Biochemist: The target is a DUF2187 domain-containing protein from Lapidilactobacillus, possibly just one domain of it, and the binder is a nanobody.

Target sequence: MEITAIKIGDQFKCQVKEDMDYHFTGEVEKIYEHAVLLHIIEHDARDNENVYELNNRIVVNCKQLSAIA

Starting nanobody: QVQLVESGGGLVQAGGSLRLSCAASGRTFSHYIMGWFRQAPGKEREFVAAIRWKSGSTYYADSVKGRFTISRDNAKNTVYLQMNSLKPEDTAVYYCAAAIASDDIEFFGEIVEYWGQGTQVTVSS

Predicted starting complex, target first:
Amino acid sequence: MEITAIKIGDQFKCQVKEDMDYHFTGEVEKIYEHAVLLHIIEHDARDNENVYELNNRIVVNCKQLSAIA
Amino acid sequence: QVQLVESGGGLVQAGGSLRLSCAASGRTFSHYIMGWFRQAPGKEREFVAAIRWKSGSTYYADSVKGRFTISRDNAKNTVYLQMNSLKPEDTAVYYCAAAIASDDIEFFGEIVEYWGQGTQVTVSS
Repeated sequence: MEITAIKIGDQFKCQVKEDMDYHFTGEVEKIYEHAVLLHIIEHDARDNENVYELNNRIVVNCKQLSAIA
Repeated sequence: QVQLVESGGGLVQAGGSLRLSCAASGRTFSHYIMGWFRQAPGKEREFVAAIRWKSGSTYYADSVKGRFTISRDNAKNTVYLQMNSLKPEDTAVYYCAAAIASDDIEFFGEIVEYWGQGTQVTVSS
């Protein structure tokens, strides 16, 4: 996804191996030059501890964002 | 609030060593990327090293590989930069930096949330 196509409030399905074990859905809270800050709105229960430690926030490269089908 | 406080800078002769410390406070850093940038007079700030707090994975600029080592101490919420075999071109203000978890270290500098005040490192010939 190109960064110029993203706006605050957009929702994306994501996978981030270093900080989350499973796919999750995030909502765009802030837009950087090449990445977005997401608020995690849905996640696998097995990621509960990760989401708690992240305080529901994670930064994802815009090229790793997938539209919700 | 989150604070990053650098220490350990100073004047050292070429070939010498220094260890920089960055004491972090104000929150849990288990999901953060921590690291160091430096800026010499008249130059742009450049990436030096980073460590992912959770995994312990480390990353280095090519110019410092083999000479600098980044590490962390979980109990003290402190990140270290061990600088060996120092050269005059290492002279700069060194800044501690912290960013929320990201899938790509390439953008670390762009997403830095907290910067330290900087500590001067001067390497004389």

What is the site like?

Structural biologist: It spans the target's Q15–D21 and Y32–H34 loops, a helix bearing N50, E53 and L54, and a strand bearing R57, V59 and N61. Numbering runs sequentially along each chain, without an antibody scheme. Structures and binding outcomes alike are computer predictions, not measurements.

Biochemist: The first candidate is R52L+I111P+E113R. In CDR2, R52 rests against target E18; in CDR3, I111 contacts target Y32 and V59, and E113 forms a salt bridge with target R57. Is predicted binding stronger or weaker?

Structural biologist: Far weaker, so the starting design remains the incumbent. No reliable pose emerges. Arginine may repel target R57 and proline may distort CDR3, but the mutations' effects cannot be separated.

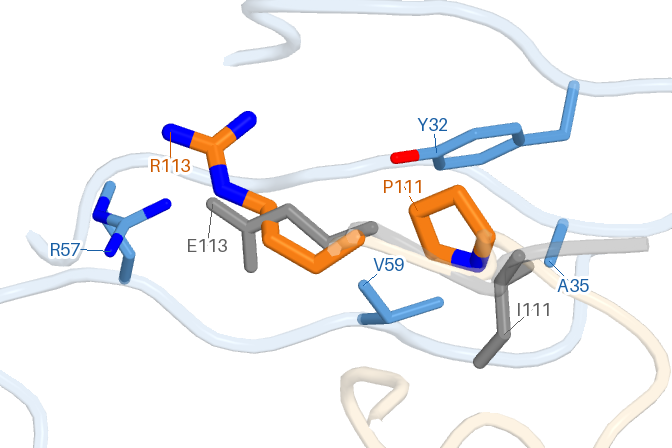
E113R and I111P laid onto the starting pose, with old side chains gray, new ones orange, and target Y32, A35, R57 and V59 blue. The close-ups each come from a single predicted structure, whose polar contacts are dashed; the discussion ignores those that don't recur across predictions.

Biochemist: A101 in CDR3 touches target D19 and shares a backbone hydrogen bond with target V59. Would you keep A101L or drop it?

Structural biologist: Drop it; predicted binding suffers. The nanobody's placement becomes uncertain. Where two backbones approach so closely, leucine may be too bulky.

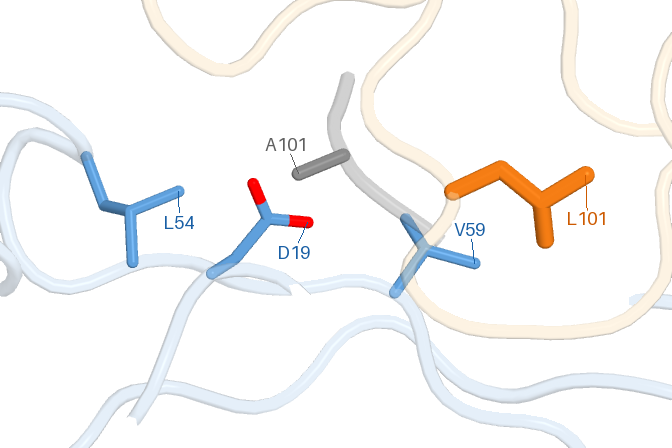
A101L with target D19, L54 and V59.

Biochemist: In CDR3, S102 contacts target V59, and I111 target Y32 and V59. D103 meets target V16, V60 and N61, hydrogen-bonding to the N61 backbone. What is the expected effect of S102I+D103T+I111T?

Structural biologist: Essentially none, so the incumbent stays. I102 and T111 retain their partners. T103 adds hydrogen bonds to target Q64 and the V59 backbone, while binder R52 leaves target E18. Gains and losses may cancel.

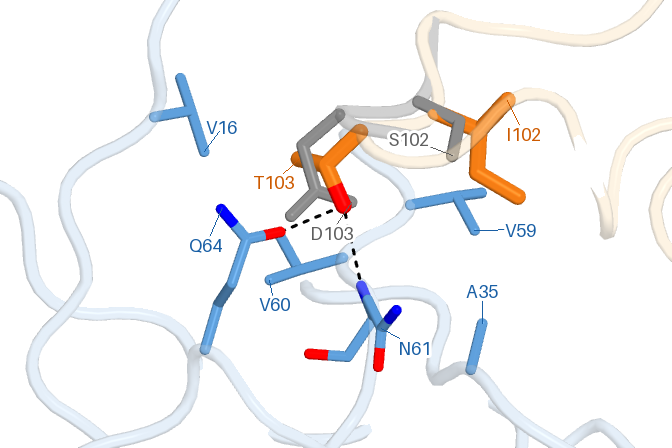
D103T and S102I with target V16, V59, V60, N61 and Q64.

Biochemist: I100 in CDR3 only grazes target L37, R57 and V59. Is binding stronger or weaker with I100V?

Structural biologist: Neither; it is predicted to be about equal, and I100 stays. Valine settles against target V59, but apparently gains little by doing so.

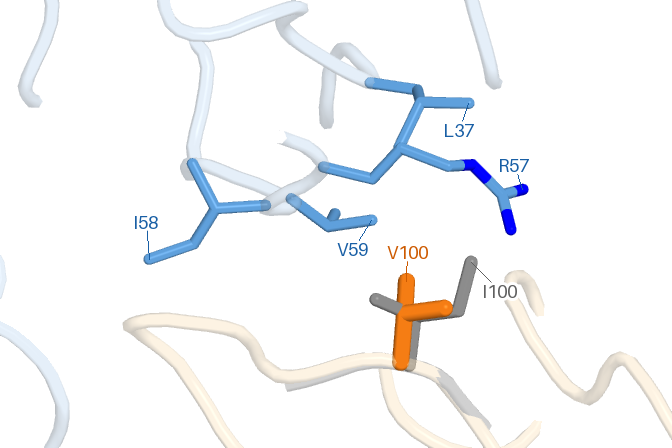
I100V with target L37, R57, I58 and V59.

Biochemist: R52Y+D103L replaces the CDR2 arginine beside target E18 and the CDR3 aspartate bonded to the backbone of target N61. Keep or drop?

Structural biologist: Drop it; modelled binding weakens, with no dependable pose. Leucine's side chain cannot hydrogen-bond, and tyrosine removes a positive charge near an acidic loop. Either could matter.

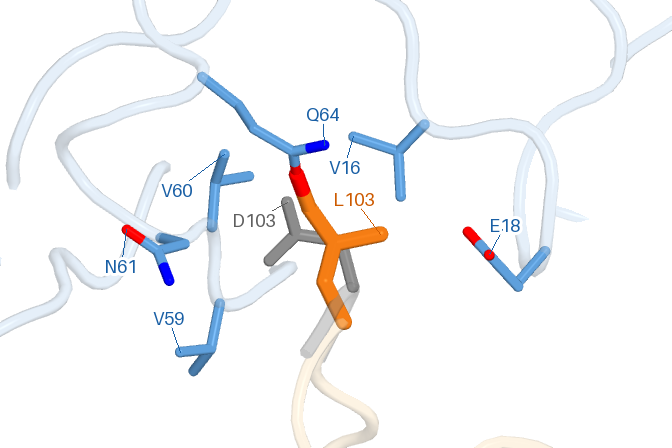
D103L with target V16, E18, V60 and N61.

Biochemist: In CDR1, R27 sits near the target's equally positive R57, and S30 brushes target E53. What should I expect from R27E+S30G?

Structural biologist: No real change in predicted binding, so neither is adopted. E27 forms a salt bridge with target R57, G30 still brushes E53, and binder D103 gains contacts with target K17 and E18. The charge pair may be too exposed to water to contribute much.

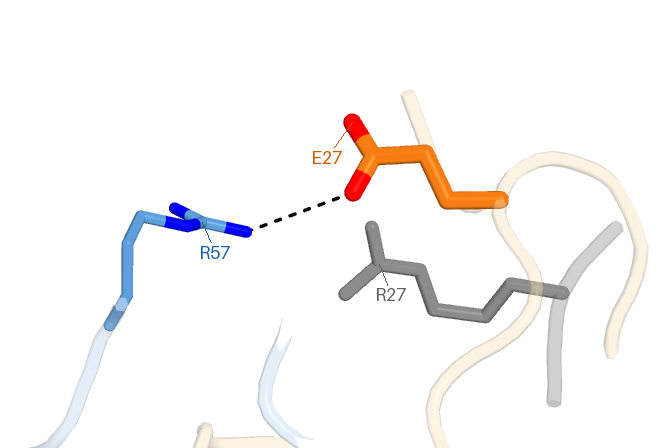
R27E with target R57.

Biochemist: Take W53M+K54R+S102G. In CDR2, W53 has no consistent partner, while K54 hydrogen-bonds to target N50 and pairs with target E53. In CDR3, S102 touches target V59. Stronger or weaker?

Structural biologist: Stronger in the prediction, making this the incumbent. R54 hydrogen-bonds to the backbone of target E18 and D19, M53 still lacks a partner, and G102 only skims the surface. Binder D104 gains packing against target N61, while binder A101 and F107 lose some packing. Arginine's reach and hydrogen-bond donors may suit that loop, but no mutation can be credited alone.

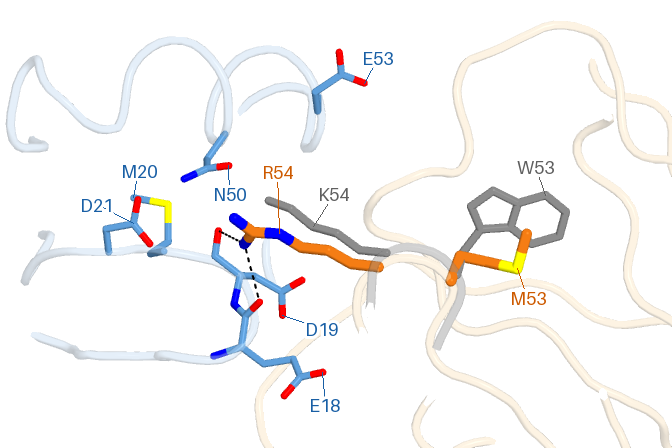
K54R and W53M with target E18, D19, N50 and E53.

Biochemist: D104 in CDR3 now leans on target N61. Would you keep D104N?

Structural biologist: It could go either way; predicted binding doesn't shift, so D104 stays. Asparagine contacts target V59 instead, and binder D103 gains a backbone hydrogen bond with target N61. The charge at 104 seems dispensable.

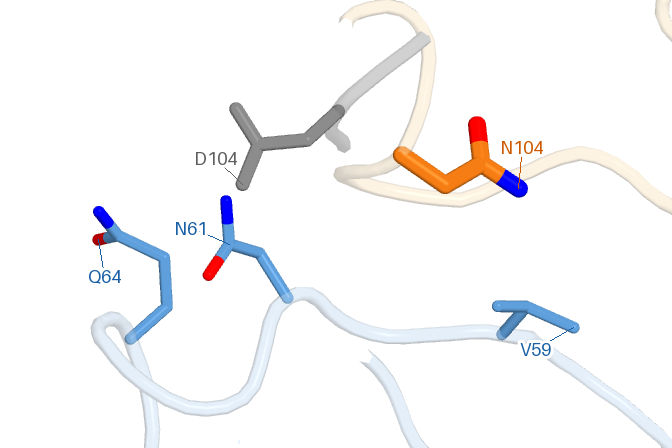
D104N with target V59, N61 and Q64.

Biochemist: S57 in CDR2 makes no lasting target contact. What is S57H expected to do?

Structural biologist: Leave binding about the same, so it is not carried forward. Histidine hydrogen-bonds to target E18, but that may merely replace a bond to water.

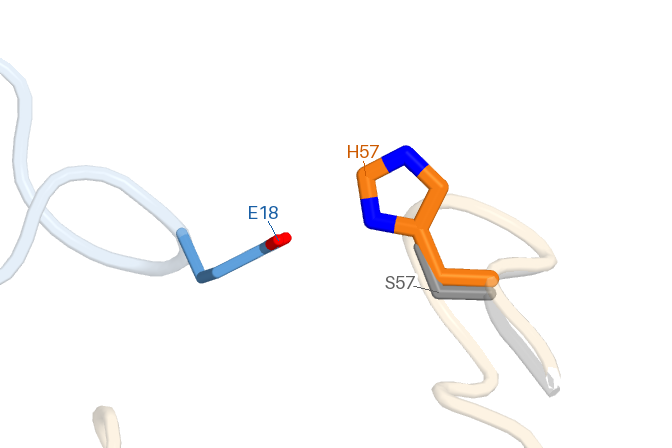
S57H with target E18.

Biochemist: S57D+I100F+G102Y changes that serine and two CDR3 residues: I100, now against target L54, and G102, which skims target V16, D19, I58 and V59. Stronger or weaker?

Structural biologist: Predicted to be weaker, so the incumbent holds. F100 contacts target L37, R57 and V59, and Y102 contacts target A35, V59, V60 and N61. However, binder D57 and D103 sit near the acidic target E18 and D19, respectively. Binder E113 loses its salt bridge to target R57, and binder H31 a hydrogen bond to target N50. Repulsion and lost bonds may outweigh the added packing.

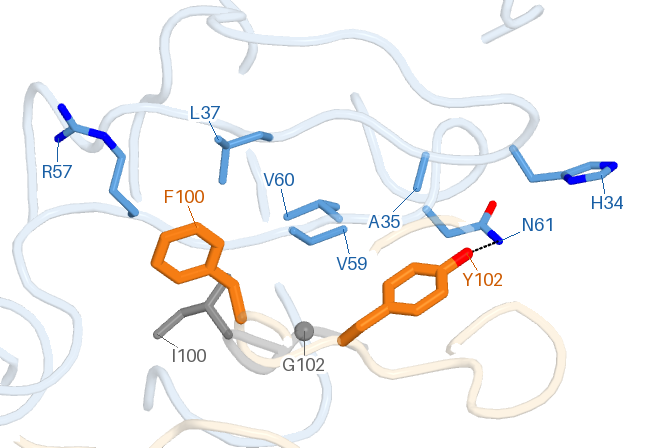
G102Y and I100F with target A35, L37, R57, V59 and N61.

Biochemist: T28 in CDR1 grazes target E53, and F107 in CDR3 lies against target H34. Keep or drop T28H+F107N?

Structural biologist: Either; computed binding is about level, and the incumbent stays. H28 has no stable partner, while N107 still touches target H34 and adds a hydrogen bond to it. An aromatic ring seems optional there.

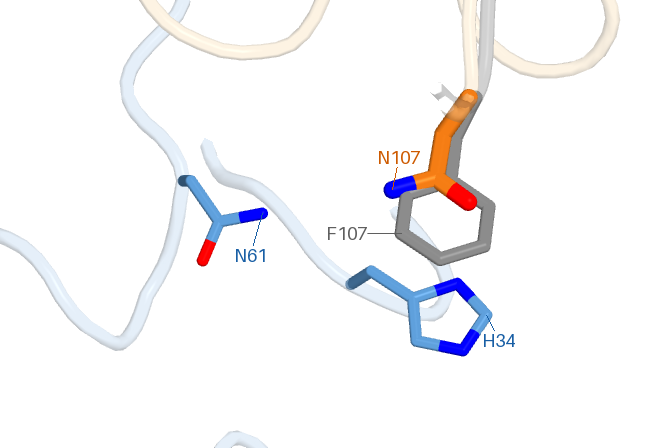
F107N with target H34 and N61.

Biochemist: I33 in CDR1 has no persistent contact with the target. What is the expected effect of I33V?

Structural biologist: It is expected to enhance binding, and becomes the incumbent. Valine makes no stable contact either, but binder D103 now touches target K17 and hydrogen-bonds to the K17 and E18 backbone, while binder D104 leaves target N61. The smaller residue may let the loops settle differently, though its own contacts explain nothing.

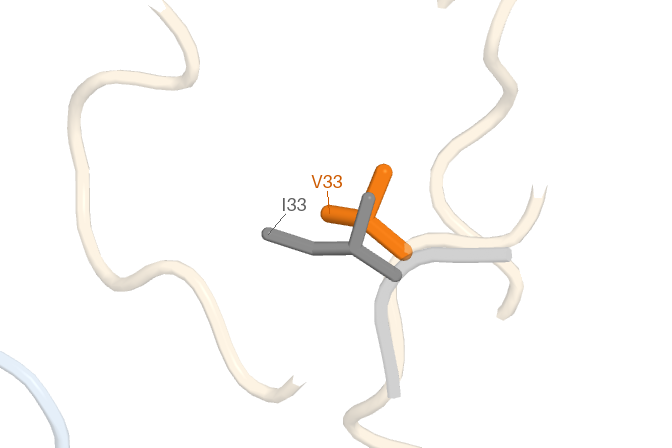
I33V, with no target residue close enough to be drawn.

Biochemist: Consider A101F+G102Y+E110T in CDR3. A101 and G102 lightly touch target V59, with G102 also near the V16–D19 stretch. E110 lies along target Y32, E33 and H34, hydrogen-bonding to H34 and the E33 and H34 backbone despite E33's matching charge. Stronger or weaker?

Structural biologist: Far weaker by prediction, so it is discarded. There is no trustworthy pose to inspect. Two rings may crowd the target's strand, and threonine may be too short to replace glutamate's bonds.

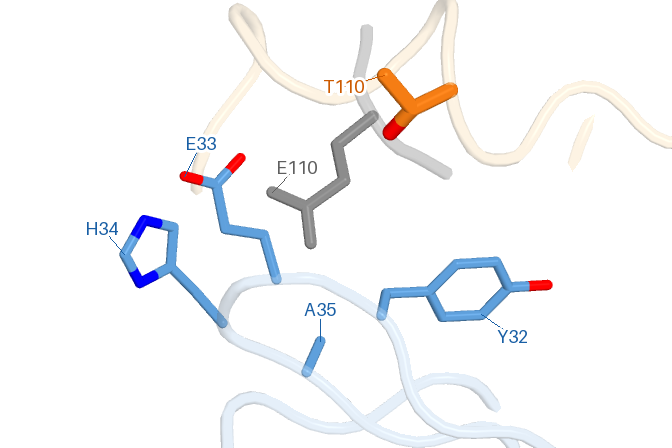
E110T with target Y32, E33, H34 and A35.

Biochemist: T28 in CDR1 now lacks a regular partner. D103 in CDR3 contacts target V16 and K17 and bonds to the K17 and E18 backbone, close to E18's negative charge. Would you keep T28L+D103N?

Structural biologist: Drop it; predicted binding suffers. L28 just reaches target Y52, while N103 bonds to target Q64 and the N61 backbone instead. Leaving the loop may be the cost.

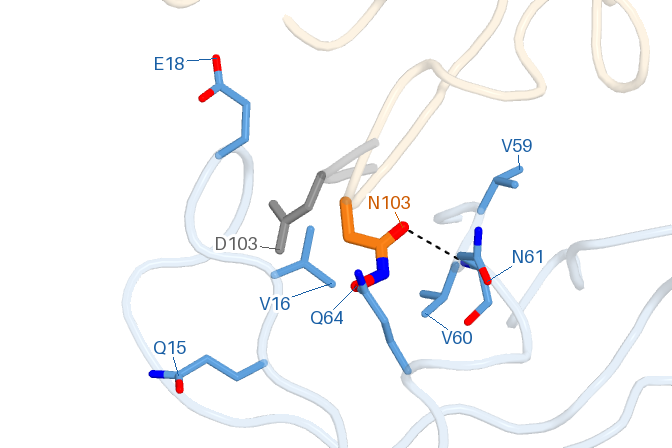
D103N with target V16, E18, N61 and Q64.

Biochemist: What is expected of D103N alone, replacing that same loop-bound aspartate?

Structural biologist: Greatly diminished binding in the prediction, so D103 stays. N103 retains only the contact with target V16, although binder D104 gains a hydrogen bond to target N61. A carboxylate probably accepts bonds from backbone NH groups better than an amide does. The candidate containing D103T may escape this penalty because its parent lacks those loop bonds. Why the loss is milder alongside T28L is unclear.

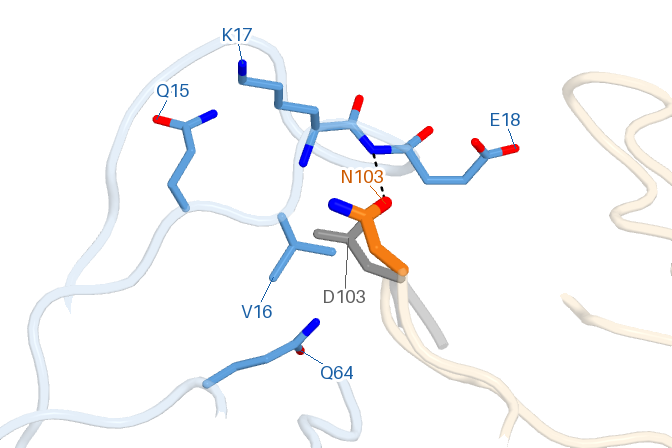
D103N with target Q15, V16, K17, E18 and Q64.

Biochemist: H31 in CDR1 hydrogen-bonds to target D19, N50 and E53 and touches L54. R52 in CDR2 now forms a salt bridge with target E18. Is H31M+R52Y stronger or weaker?

Structural biologist: Weaker, as modelled, so both original residues stay. The replacements preserve the packing but lose those polar bonds, and a new salt bridge from binder R54 to target D21 apparently cannot compensate. This acidic patch seems to need more than a fit in shape.

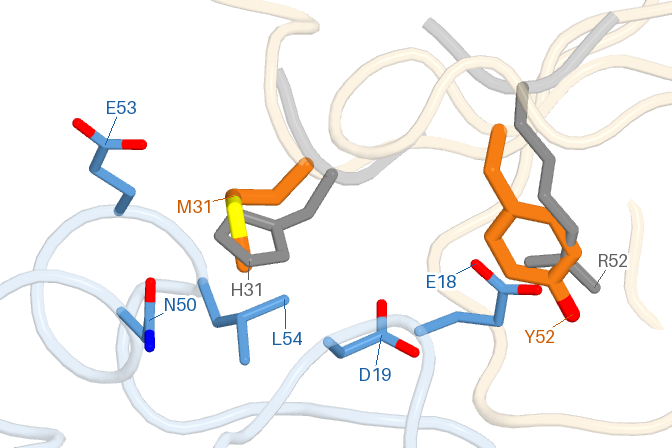
H31M and R52Y with target E18, D19, N50, E53 and L54.

Biochemist: In CDR3, I100 rests on target L54, and I111 on target Y32 and V59. Keep or drop I100L+I111L?

Structural biologist: Keep it; predicted binding improves, and it becomes the incumbent. L100 moves onto target R57 and V59, L111 retains its partners, and binder D103 gains a hydrogen bond to target Q64 while escaping the charge of target E18. Leucine branches farther from the backbone than isoleucine and may fit better here, though neither mutation is isolated.

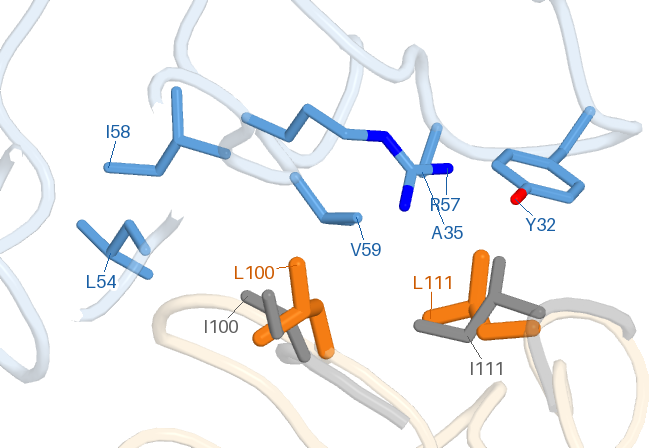
I100L and I111L with target Y32, L54, R57 and V59.

Biochemist: Which design is best overall?

Structural biologist: That one, carrying I33V+W53M+K54R+I100L+S102G+I111L. It is predicted to bind far better than the start, with a confidently modelled interface.

Final sequence: QVQLVESGGGLVQAGGSLRLSCAASGRTFSHYVMGWFRQAPGKEREFVAAIRMRSGSTYYADSVKGRFTISRDNAKNTVYLQMNSLKPEDTAVYYCAAALAGDDIEFFGELVEYWGQGTQVTVSS

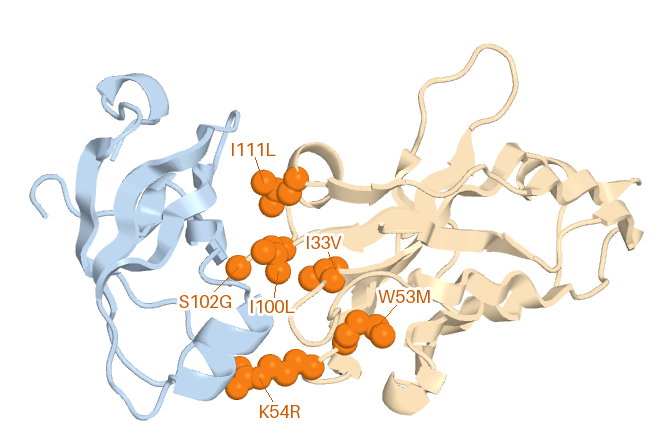
The final complex, with the target pale blue, the binder pale orange, and side chains that differ from the start as orange spheres.

Biochemist: What does this target want from a binder?

Structural biologist: The predictions favor polar anchors around modest hydrophobic packing. The clearest case is aspartate at binder 103, bonding to the backbone of target K17 and E18. Combined mutations also suggest retaining H31 for target D19, N50 and E53, R52 for target E18, E110 for the target's Y32–H34 loop, and E113 for target R57.

They favor leucines at binder 100 and 111 around target V59, small residues at 101 and 102, and valine at 33, which seems to act indirectly. Binder R54 is favored as part of a set with M53 and G102.

They disfavor bulk at binder 101, asparagine at 103, and combinations that strip away the polar anchors or put tyrosine at 102. Extra polar contacts from binder 27, 57 or 107 bring no evident predicted gain, so preserving the anchors appears to matter more than adding contacts.